# Designing an antibody Fv against a putative zinc protease domain

The target is a putative ATP-dependent zinc protease domain-containing protein from Bacteria.

Target sequence: MPTNPNPPIVIGWLEKVAFPVWGIKRIVAKIDTGAKTSSIHAENIVEREDGQIEFDVVTSQSERKKDDKLVHIVTPYIRKTSVRSSSGRAQNRYVVKTVMTLGGVEKEIEITLSSRKKMLRRVLIGRTTLSGSFIVDVSQKHIA

Starting antibody Fv, VH and VL, each numbered sequentially along its own chain: VH: EVKLQESGPSLVKPSQTLSLTCSVTGDSITRDLWSWIRQFPGNRLEYMGFVDYDGKTYYNPSLKSRISITRDTSKNQYYLDLNSVTTEDTAVYYCANNLLEYWGQGTTVTVSS VL: DIELTQSPATLSVTPGNSVSISCRASQSLTHPNGVKLLFWYQQKSHESPRLLIKYASILESGIPSRFSGSGSGTDFTLSINSVETEDLAVYFCQQAYDAPWTFGGGTKLEIK

Every structure and every binding outcome described here was computed, not measured.

## CDR-H3 and CDR-L1

The first variant combined VH N98L with VL N33V. In the starting design, the template at this point, N98 in CDR-H3 used its side chain to hydrogen-bond the backbone of the target's V136. N33 in CDR-L1 did the same with the backbone of I143 and also packed against A144. It seems that VH N98L/VL N33V, placed in the template, was inconsequential for predicted binding, so the template stayed as it was. The model moved the binder to a different place on the target: L98 now packed against G51 and P76, and V33 made a backbone-to-backbone hydrogen bond with H72. With the whole arrangement changed, the result says little about either position in the original site.

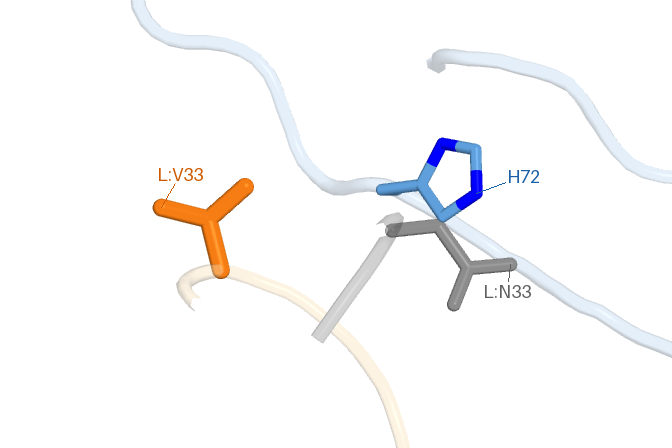
Close-up of VL N33V with the old binder laid onto the new pose; the old side chain is gray, the new one orange, and the target's H72 blue. Only one of the repeated predictions is pictured each time, with dashes for its possible hydrogen bonds; the text counts only contacts that most of the models share.

The next variant paired VH Y58F with VL V35R. Y58, in CDR-H2, had no steady contact with the target, while V35, in CDR-L1, packed against I143. This binder was predicted to bind more strongly than the template, and it became the new template. F58 still had no steady contact, and R35 still packed against I143. Elsewhere, VH N98 gained packing on I135 and VL L37 lost its packing on V10. The long arginine may simply have suited the polar surroundings of I143 better than valine, but the contacts don't settle it, and the two mutations were not separated.

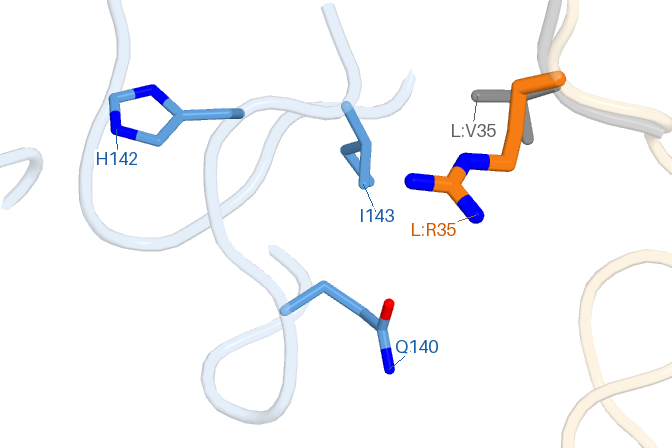
Close-up of VL V35R, with the target's Q140, H142 and I143 drawn.

## Tyrosines in CDR-H2 and CDR-L2

VH Y53I came next. Y53 sits in CDR-H2, where its ring packed against the target's T33, R127 and L130 and its side chain hydrogen-bonded the backbone of V136. The computed verdict was strongly destabilizing for binding, and the template was kept. The model could not place I53 with any confidence, so its contacts can't be read. A likely reason is that isoleucine has neither an aromatic ring nor a hydroxyl, and so could not replace either part of tyrosine's role.

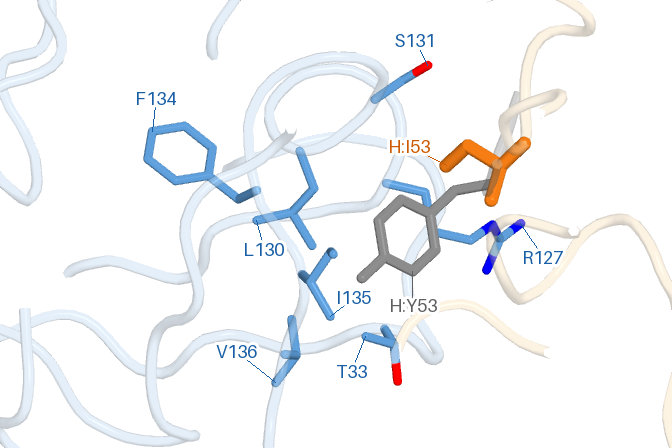
Close-up of VH Y53I, with the target's T33, R127, L130, S131, F134, I135 and V136 drawn.

VL Y55L tested a tyrosine on the other chain. Y55, in CDR-L2, packed against V10, D137, Q140 and I143 and hydrogen-bonded D137. With Y55L, engagement with the target was predicted to be impaired, by a plain margin, and the template did not change. L55 kept only a slight contact with I143. VL R35 gained a hydrogen bond to the backbone of I143 and VL I58 packed on Q140, but VL N33 lost its hydrogen bonds to the backbones of I143 and A144. Leucine is greasy but has no polar group, so it probably could not make up for the lost bond to D137.

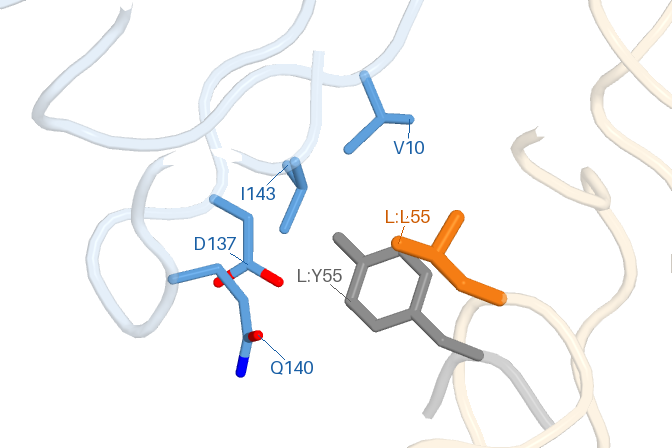
Close-up of VL Y55L, with the target's V10, D137, Q140 and I143 drawn.

The following variant joined VH D52Y to VL Y55K. D52, in CDR-H2, made side-chain hydrogen bonds to S131 and to the backbone of G132, and packed against S131. Y55 had the role just described. For VH D52Y/VL Y55K against this target, the prediction was markedly unfavorable, and the template carried on. Neither new side chain could be placed reliably. Tyrosine is much larger than aspartate and carries no charge, which may have disturbed the contact with S131 and G132, but the pair can't be divided into separate effects.

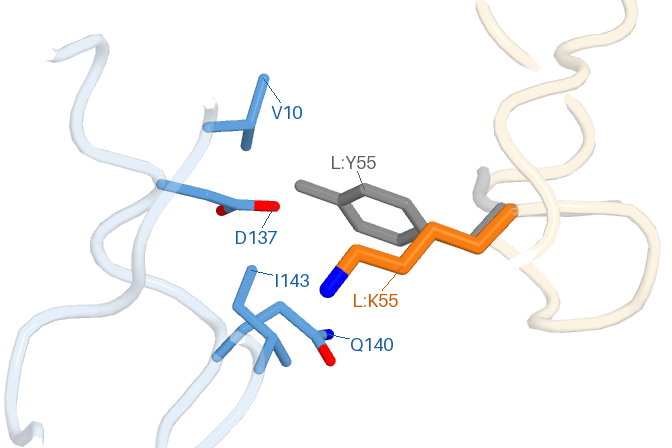
Close-up of VL Y55K, laid onto the earlier design's pose, with the target's V10, D137, Q140 and I143 drawn.

## CDR-L3 and its neighbors in the light chain

VL P32L/D98E changed two residues with little to do at the interface. P32, in CDR-L1, had no steady target contact, and D98, in CDR-L3, only brushed P7. With the template as the baseline, this variant was predicted to keep affinity at the same level, and the template was retained. L32 and E98 behaved much like the residues they replaced. A few contacts disappeared elsewhere: VH L99 with V10, VL Y55 with I143, and VL A99 with P7. Aspartate and glutamate share a charge, which fits the quiet result at position 98.

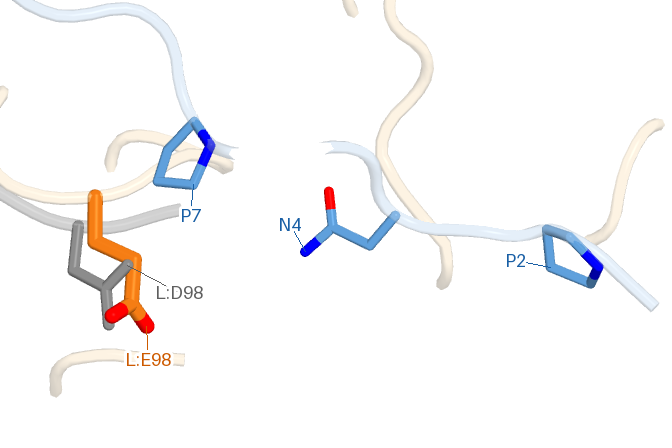
Close-up of VL D98E, with the target's P2, N4 and P7 drawn.

VL A99L was a single mutation in CDR-L3. A99 packed its small side chain against the target's N6 and P7. It seems that A99L, placed in the template, was favorable to predicted binding, and it was carried forward as the new template. L99 packed on P8 instead, and VH Y53 picked up packing on I135 and V136. Some contacts were lost, among them the VL N33 hydrogen bond to the backbone of A144. The likely reason is size: leucine offers more hydrophobic surface than alanine to a stretch of the target rich in proline.

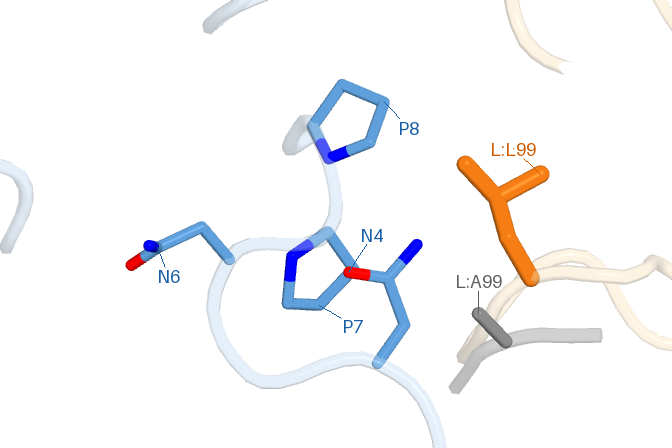
Close-up of VL A99L, with the target's N4, N6, P7 and P8 drawn.

VL S57K/I58E altered two neighbors in CDR-L2. S57 had no steady contact with the target, and I58 made only a marginal one with Q140. This binder was predicted to bind about as strongly as the template, which therefore remained in place. K57 still found no steady partner, while E58 formed a hydrogen bond with Q140. Glutamate is a natural polar match for glutamine, yet the contacts don't explain why the added bond brought no predicted gain.

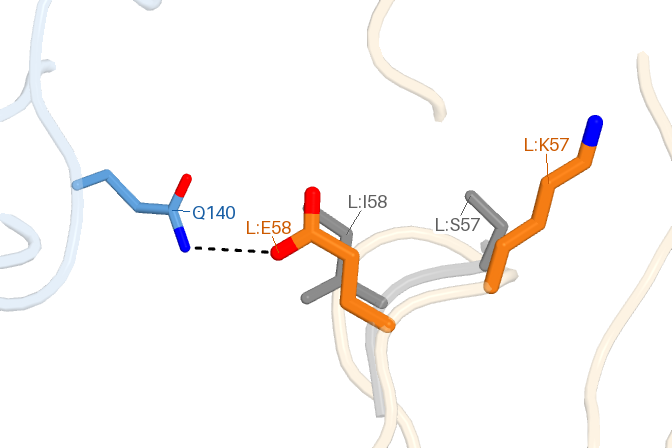
Close-up of VL I58E and S57K, with the target's Q140 drawn.

## The acidic residues and F50 in CDR-H2

VH F50S/D52E touched two nearby positions in CDR-H2. F50 made a light contact with P8, and D52 held its hydrogen bonds to S131 and the backbone of G132. The computed verdict was strongly destabilizing, and the template was kept. E52 preserved all of D52's listed contacts, whereas S50 had no steady contact, and VH Y53 lost its packing on I135 and V136. Serine is small and polar, so the loss of F50's hydrophobic bulk is a plausible cause, though the extra length of glutamate can't be ruled out.

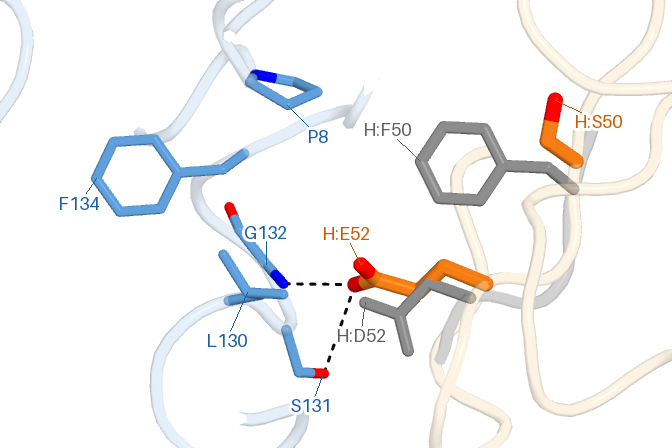
Close-up of VH D52E and F50S, with the target's P8, L130, S131, G132 and F134 drawn.

VH D52N then changed D52 alone. The aspartate was still hydrogen-bonding S131 and the backbone of G132. If the binder took on D52N, its engagement with the target was predicted to be severely impaired, so the template stood. The model gave no reliable placement for N52. Asparagine is almost the same size as aspartate but lacks its negative charge, which suggests that the charge itself mattered here.

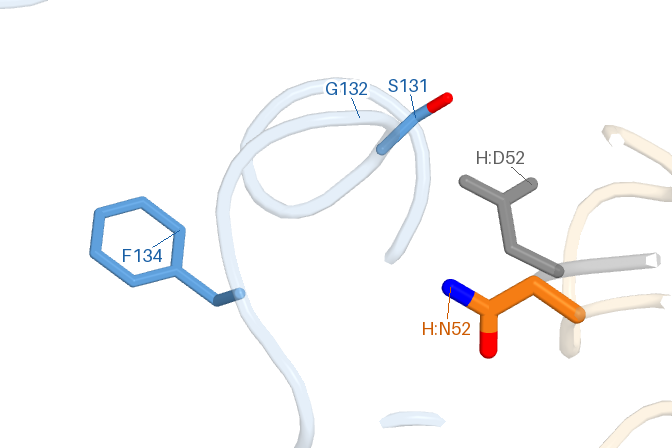
Close-up of VH D52N, with the target's S131, G132 and F134 drawn.

VH Y53H returned to the CDR-H2 tyrosine, which by now packed on T33, R127, L130, I135 and V136 as well as hydrogen-bonding the backbone of V136. Y53H against the target was predicted to be highly unfavorable, and the template was unchanged. H53 packed only on R127. VH D54 gained packing on S131 and VH N98 on I135, evidently without making up the difference. Histidine is aromatic but smaller than tyrosine and has no hydroxyl, which probably cost it both the broad packing and the bond to V136.

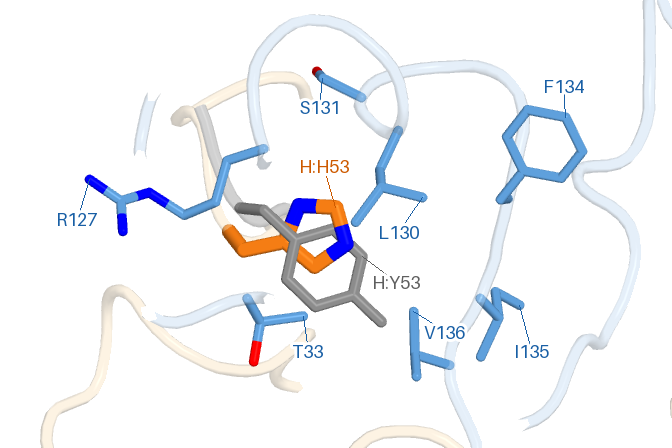
Close-up of VH Y53H, with the target's T33, R127, L130, S131, F134, I135 and V136 drawn.

VH D52N/D54H joined the asparagine mutation to a second one in the same loop. D52 had its usual contacts with S131 and G132, and D54 lightly touched R127, T128 and S131. With the template as the baseline, the pair was predicted to lower affinity by a large margin, and the template was retained. Neither new side chain was placed confidently. D52N had given a similarly large predicted loss by itself, so this result reveals little about D54H.

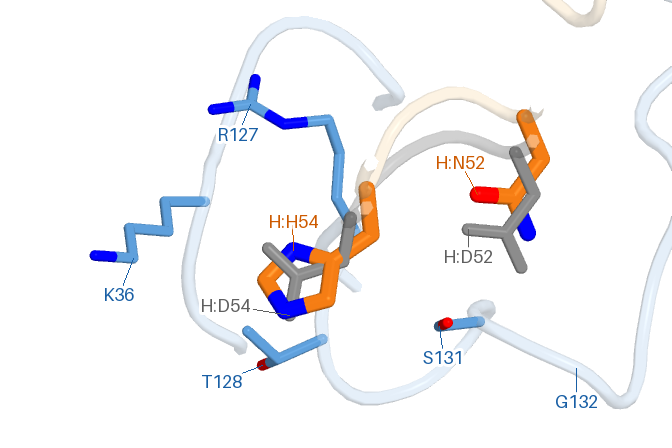
Close-up of VH D54H and D52N, with the target's K36, R127, T128, S131 and G132 drawn.

## CDR-H3, CDR-H1 and the light-chain edge

VH N98G/VL I58E paired a CDR-H3 mutation with one in CDR-L2. N98 hydrogen-bonded the backbone of V136, and I58 made slight contact with Q140. It seems that this pair, placed in the template, was favorable to predicted binding, and it became the new template. G98 only grazed I135, while E58 hydrogen-bonded Q140 and VL W101 gained packing on P8. Other contacts were lost, including that of VH L99 with V10. I58E had brought no predicted gain alongside S57K, so the small, flexible glycine may have helped, but the pair was never split.

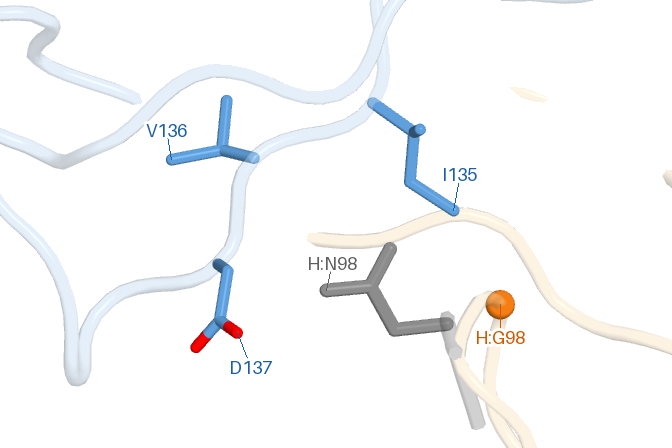
Close-up of VH N98G, with the target's I135, V136 and D137 drawn.

VH L33F enlarged a hydrophobic residue in CDR-H1. L33 packed against I135. This binder was predicted to bind as strongly as the template, which was kept. F33 reached P8 and F134 as well as I135, and VH F58 gained packing on P5. Both side chains are hydrophobic, which fits their similar standing, though the contacts don't explain why the wider packing added nothing.

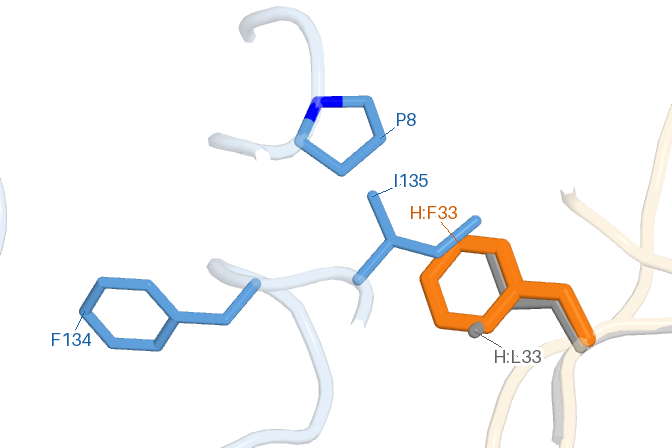
Close-up of VH L33F, with the target's P8, F134 and I135 drawn.

VL R35V/D98G restored the original valine in CDR-L1 and trimmed a side chain in CDR-L3. R35 hydrogen-bonded Q140 and packed on I143, while D98 scarcely met P7. The computed verdict was neutral for binding, and the template stayed. V35 made only slight contact with I143, and G98 was as marginal as D98 had been. VH F58 gained packing on P5 and VL N33 on A144, which may have offset the loss of arginine's polar contact.

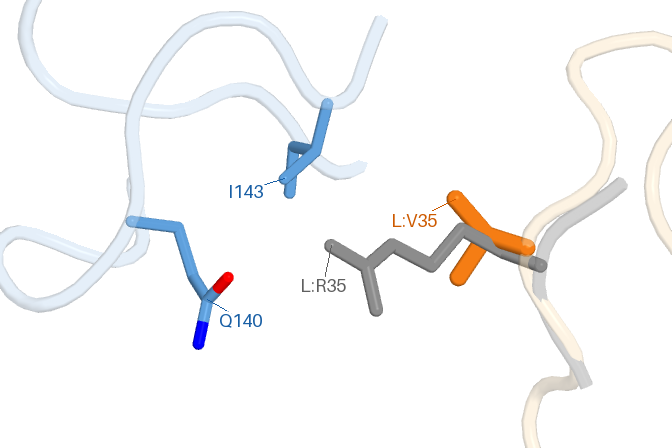
Close-up of VL R35V, with the target's Q140 and I143 drawn.

VH Y53W put a larger aromatic residue at position 53. Y53 packed on T33, R127, L130 and I135 and hydrogen-bonded the backbone of V136. With Y53W, engagement with the target was predicted to be severely impaired, and the template was not replaced. W53 packed on L130, S131 and I135, but the contacts with T33 and R127 and the bond to V136 were gone. Tryptophan is aromatic and bulky but has no hydroxyl, so an aromatic ring alone was probably not enough.

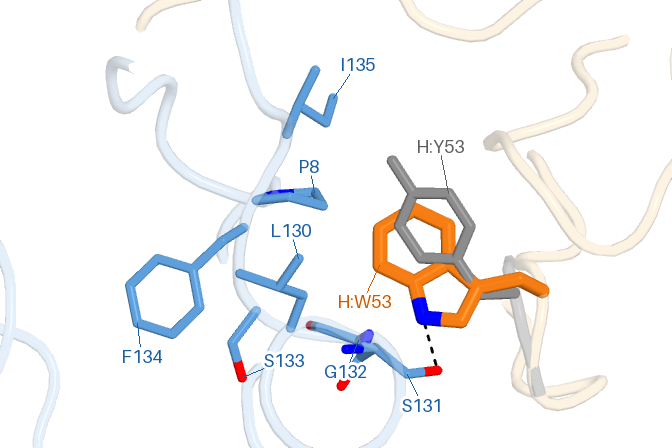
Close-up of VH Y53W with the old binder laid onto the new pose, and the target's P8, L130, S131, G132, S133, F134 and I135 drawn.

VH L33N/VL E58P combined changes in CDR-H1 and CDR-L2. L33 packed on I135, and E58 hydrogen-bonded Q140. Against the target, this pair was predicted to be strongly unfavorable, and the template was left as it was. The binder shifted to a different pose, in which N33 hydrogen-bonded the backbone of V138 and P58 had no steady contact. Polar asparagine is a poor substitute for leucine against isoleucine, and proline can't replace glutamate's hydrogen bond, but the two effects can't be told apart.

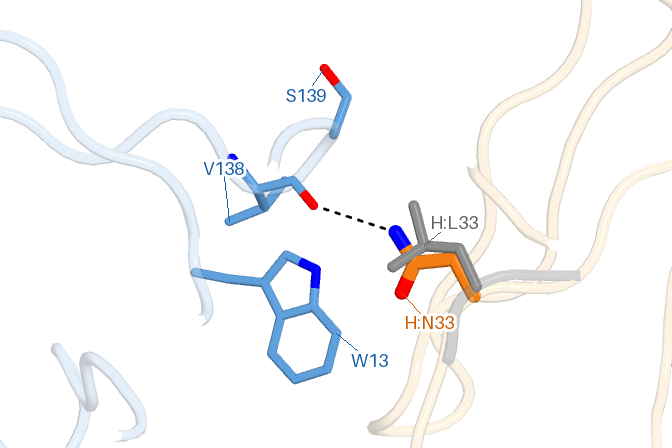
Close-up of VH L33N with the old binder laid onto the new pose, and the target's W13, V138 and S139 drawn.

## The final design

The best design overall was the last template, which carried VH Y58F/N98G and VL V35R/I58E/A99L. It was predicted to bind far more strongly than the starting design, and its interface was modelled with confidence.

Final design, VH and VL: VH: EVKLQESGPSLVKPSQTLSLTCSVTGDSITRDLWSWIRQFPGNRLEYMGFVDYDGKTFYNPSLKSRISITRDTSKNQYYLDLNSVTTEDTAVYYCANGLLEYWGQGTTVTVSS VL: DIELTQSPATLSVTPGNSVSISCRASQSLTHPNGRKLLFWYQQKSHESPRLLIKYASELESGIPSRFSGSGSGTDFTLSINSVETEDLAVYFCQQAYDLPWTFGGGTKLEIK

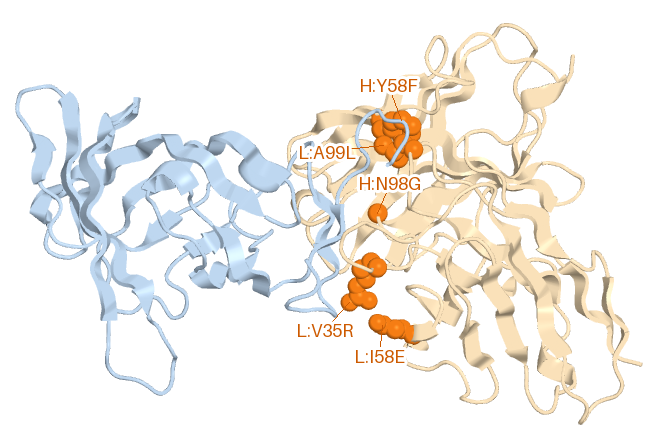
The whole final complex, with the target in pale blue, the binder in pale orange, and the side chains that differ from the start shown as orange spheres.

## What this target wants from a binder

The predictions favor keeping a tyrosine at VH position 53. Isoleucine, histidine and tryptophan each brought a large predicted loss, and none kept the hydrogen bond to the backbone of V136. The site seems to want both a ring that packs around R127 and L130 and a hydroxyl.

VH position 52 favors aspartate, facing S131 and G132. Removing its charge with asparagine was costly in the computation even as a single mutation. Glutamate kept the contacts but was tried only alongside F50S, so it remains unresolved. That same variant hints that a large hydrophobic residue at position 50, near P8, is worth keeping.

On the light chain, position 55 favors tyrosine, which packs on V10 and Q140 and hydrogen-bonds D137. Leucine was predicted to be worse, and lysine was tested only together with a change at D52. Nearby, K54 forms a salt bridge with D137 in the final model, though it was never varied. Position 99 favors a larger hydrophobic side chain, with leucine predicted to beat alanine beside P7 and P8.

VH position 33 appears to want a hydrophobic residue against I135: leucine and phenylalanine were predicted to be equivalent, while asparagine appeared only in a pair with a large predicted loss. VH position 98 is more forgiving, since its hydrogen bond to V136 was given up in the final design. Glutamate at VL position 58 offers a bond to Q140, but its own value is unproven. At VL position 35, arginine arrived in a favorable pair, yet a later return to valine, made together with D98G, cost nothing in the prediction.

What to avoid, on this evidence, is replacing VH Y53, neutralizing VH D52, or stripping the polar group from VL Y55. The more promising places to explore are hydrophobic bulk near the target's prolines and positions with little contact, where changes were mostly tolerated.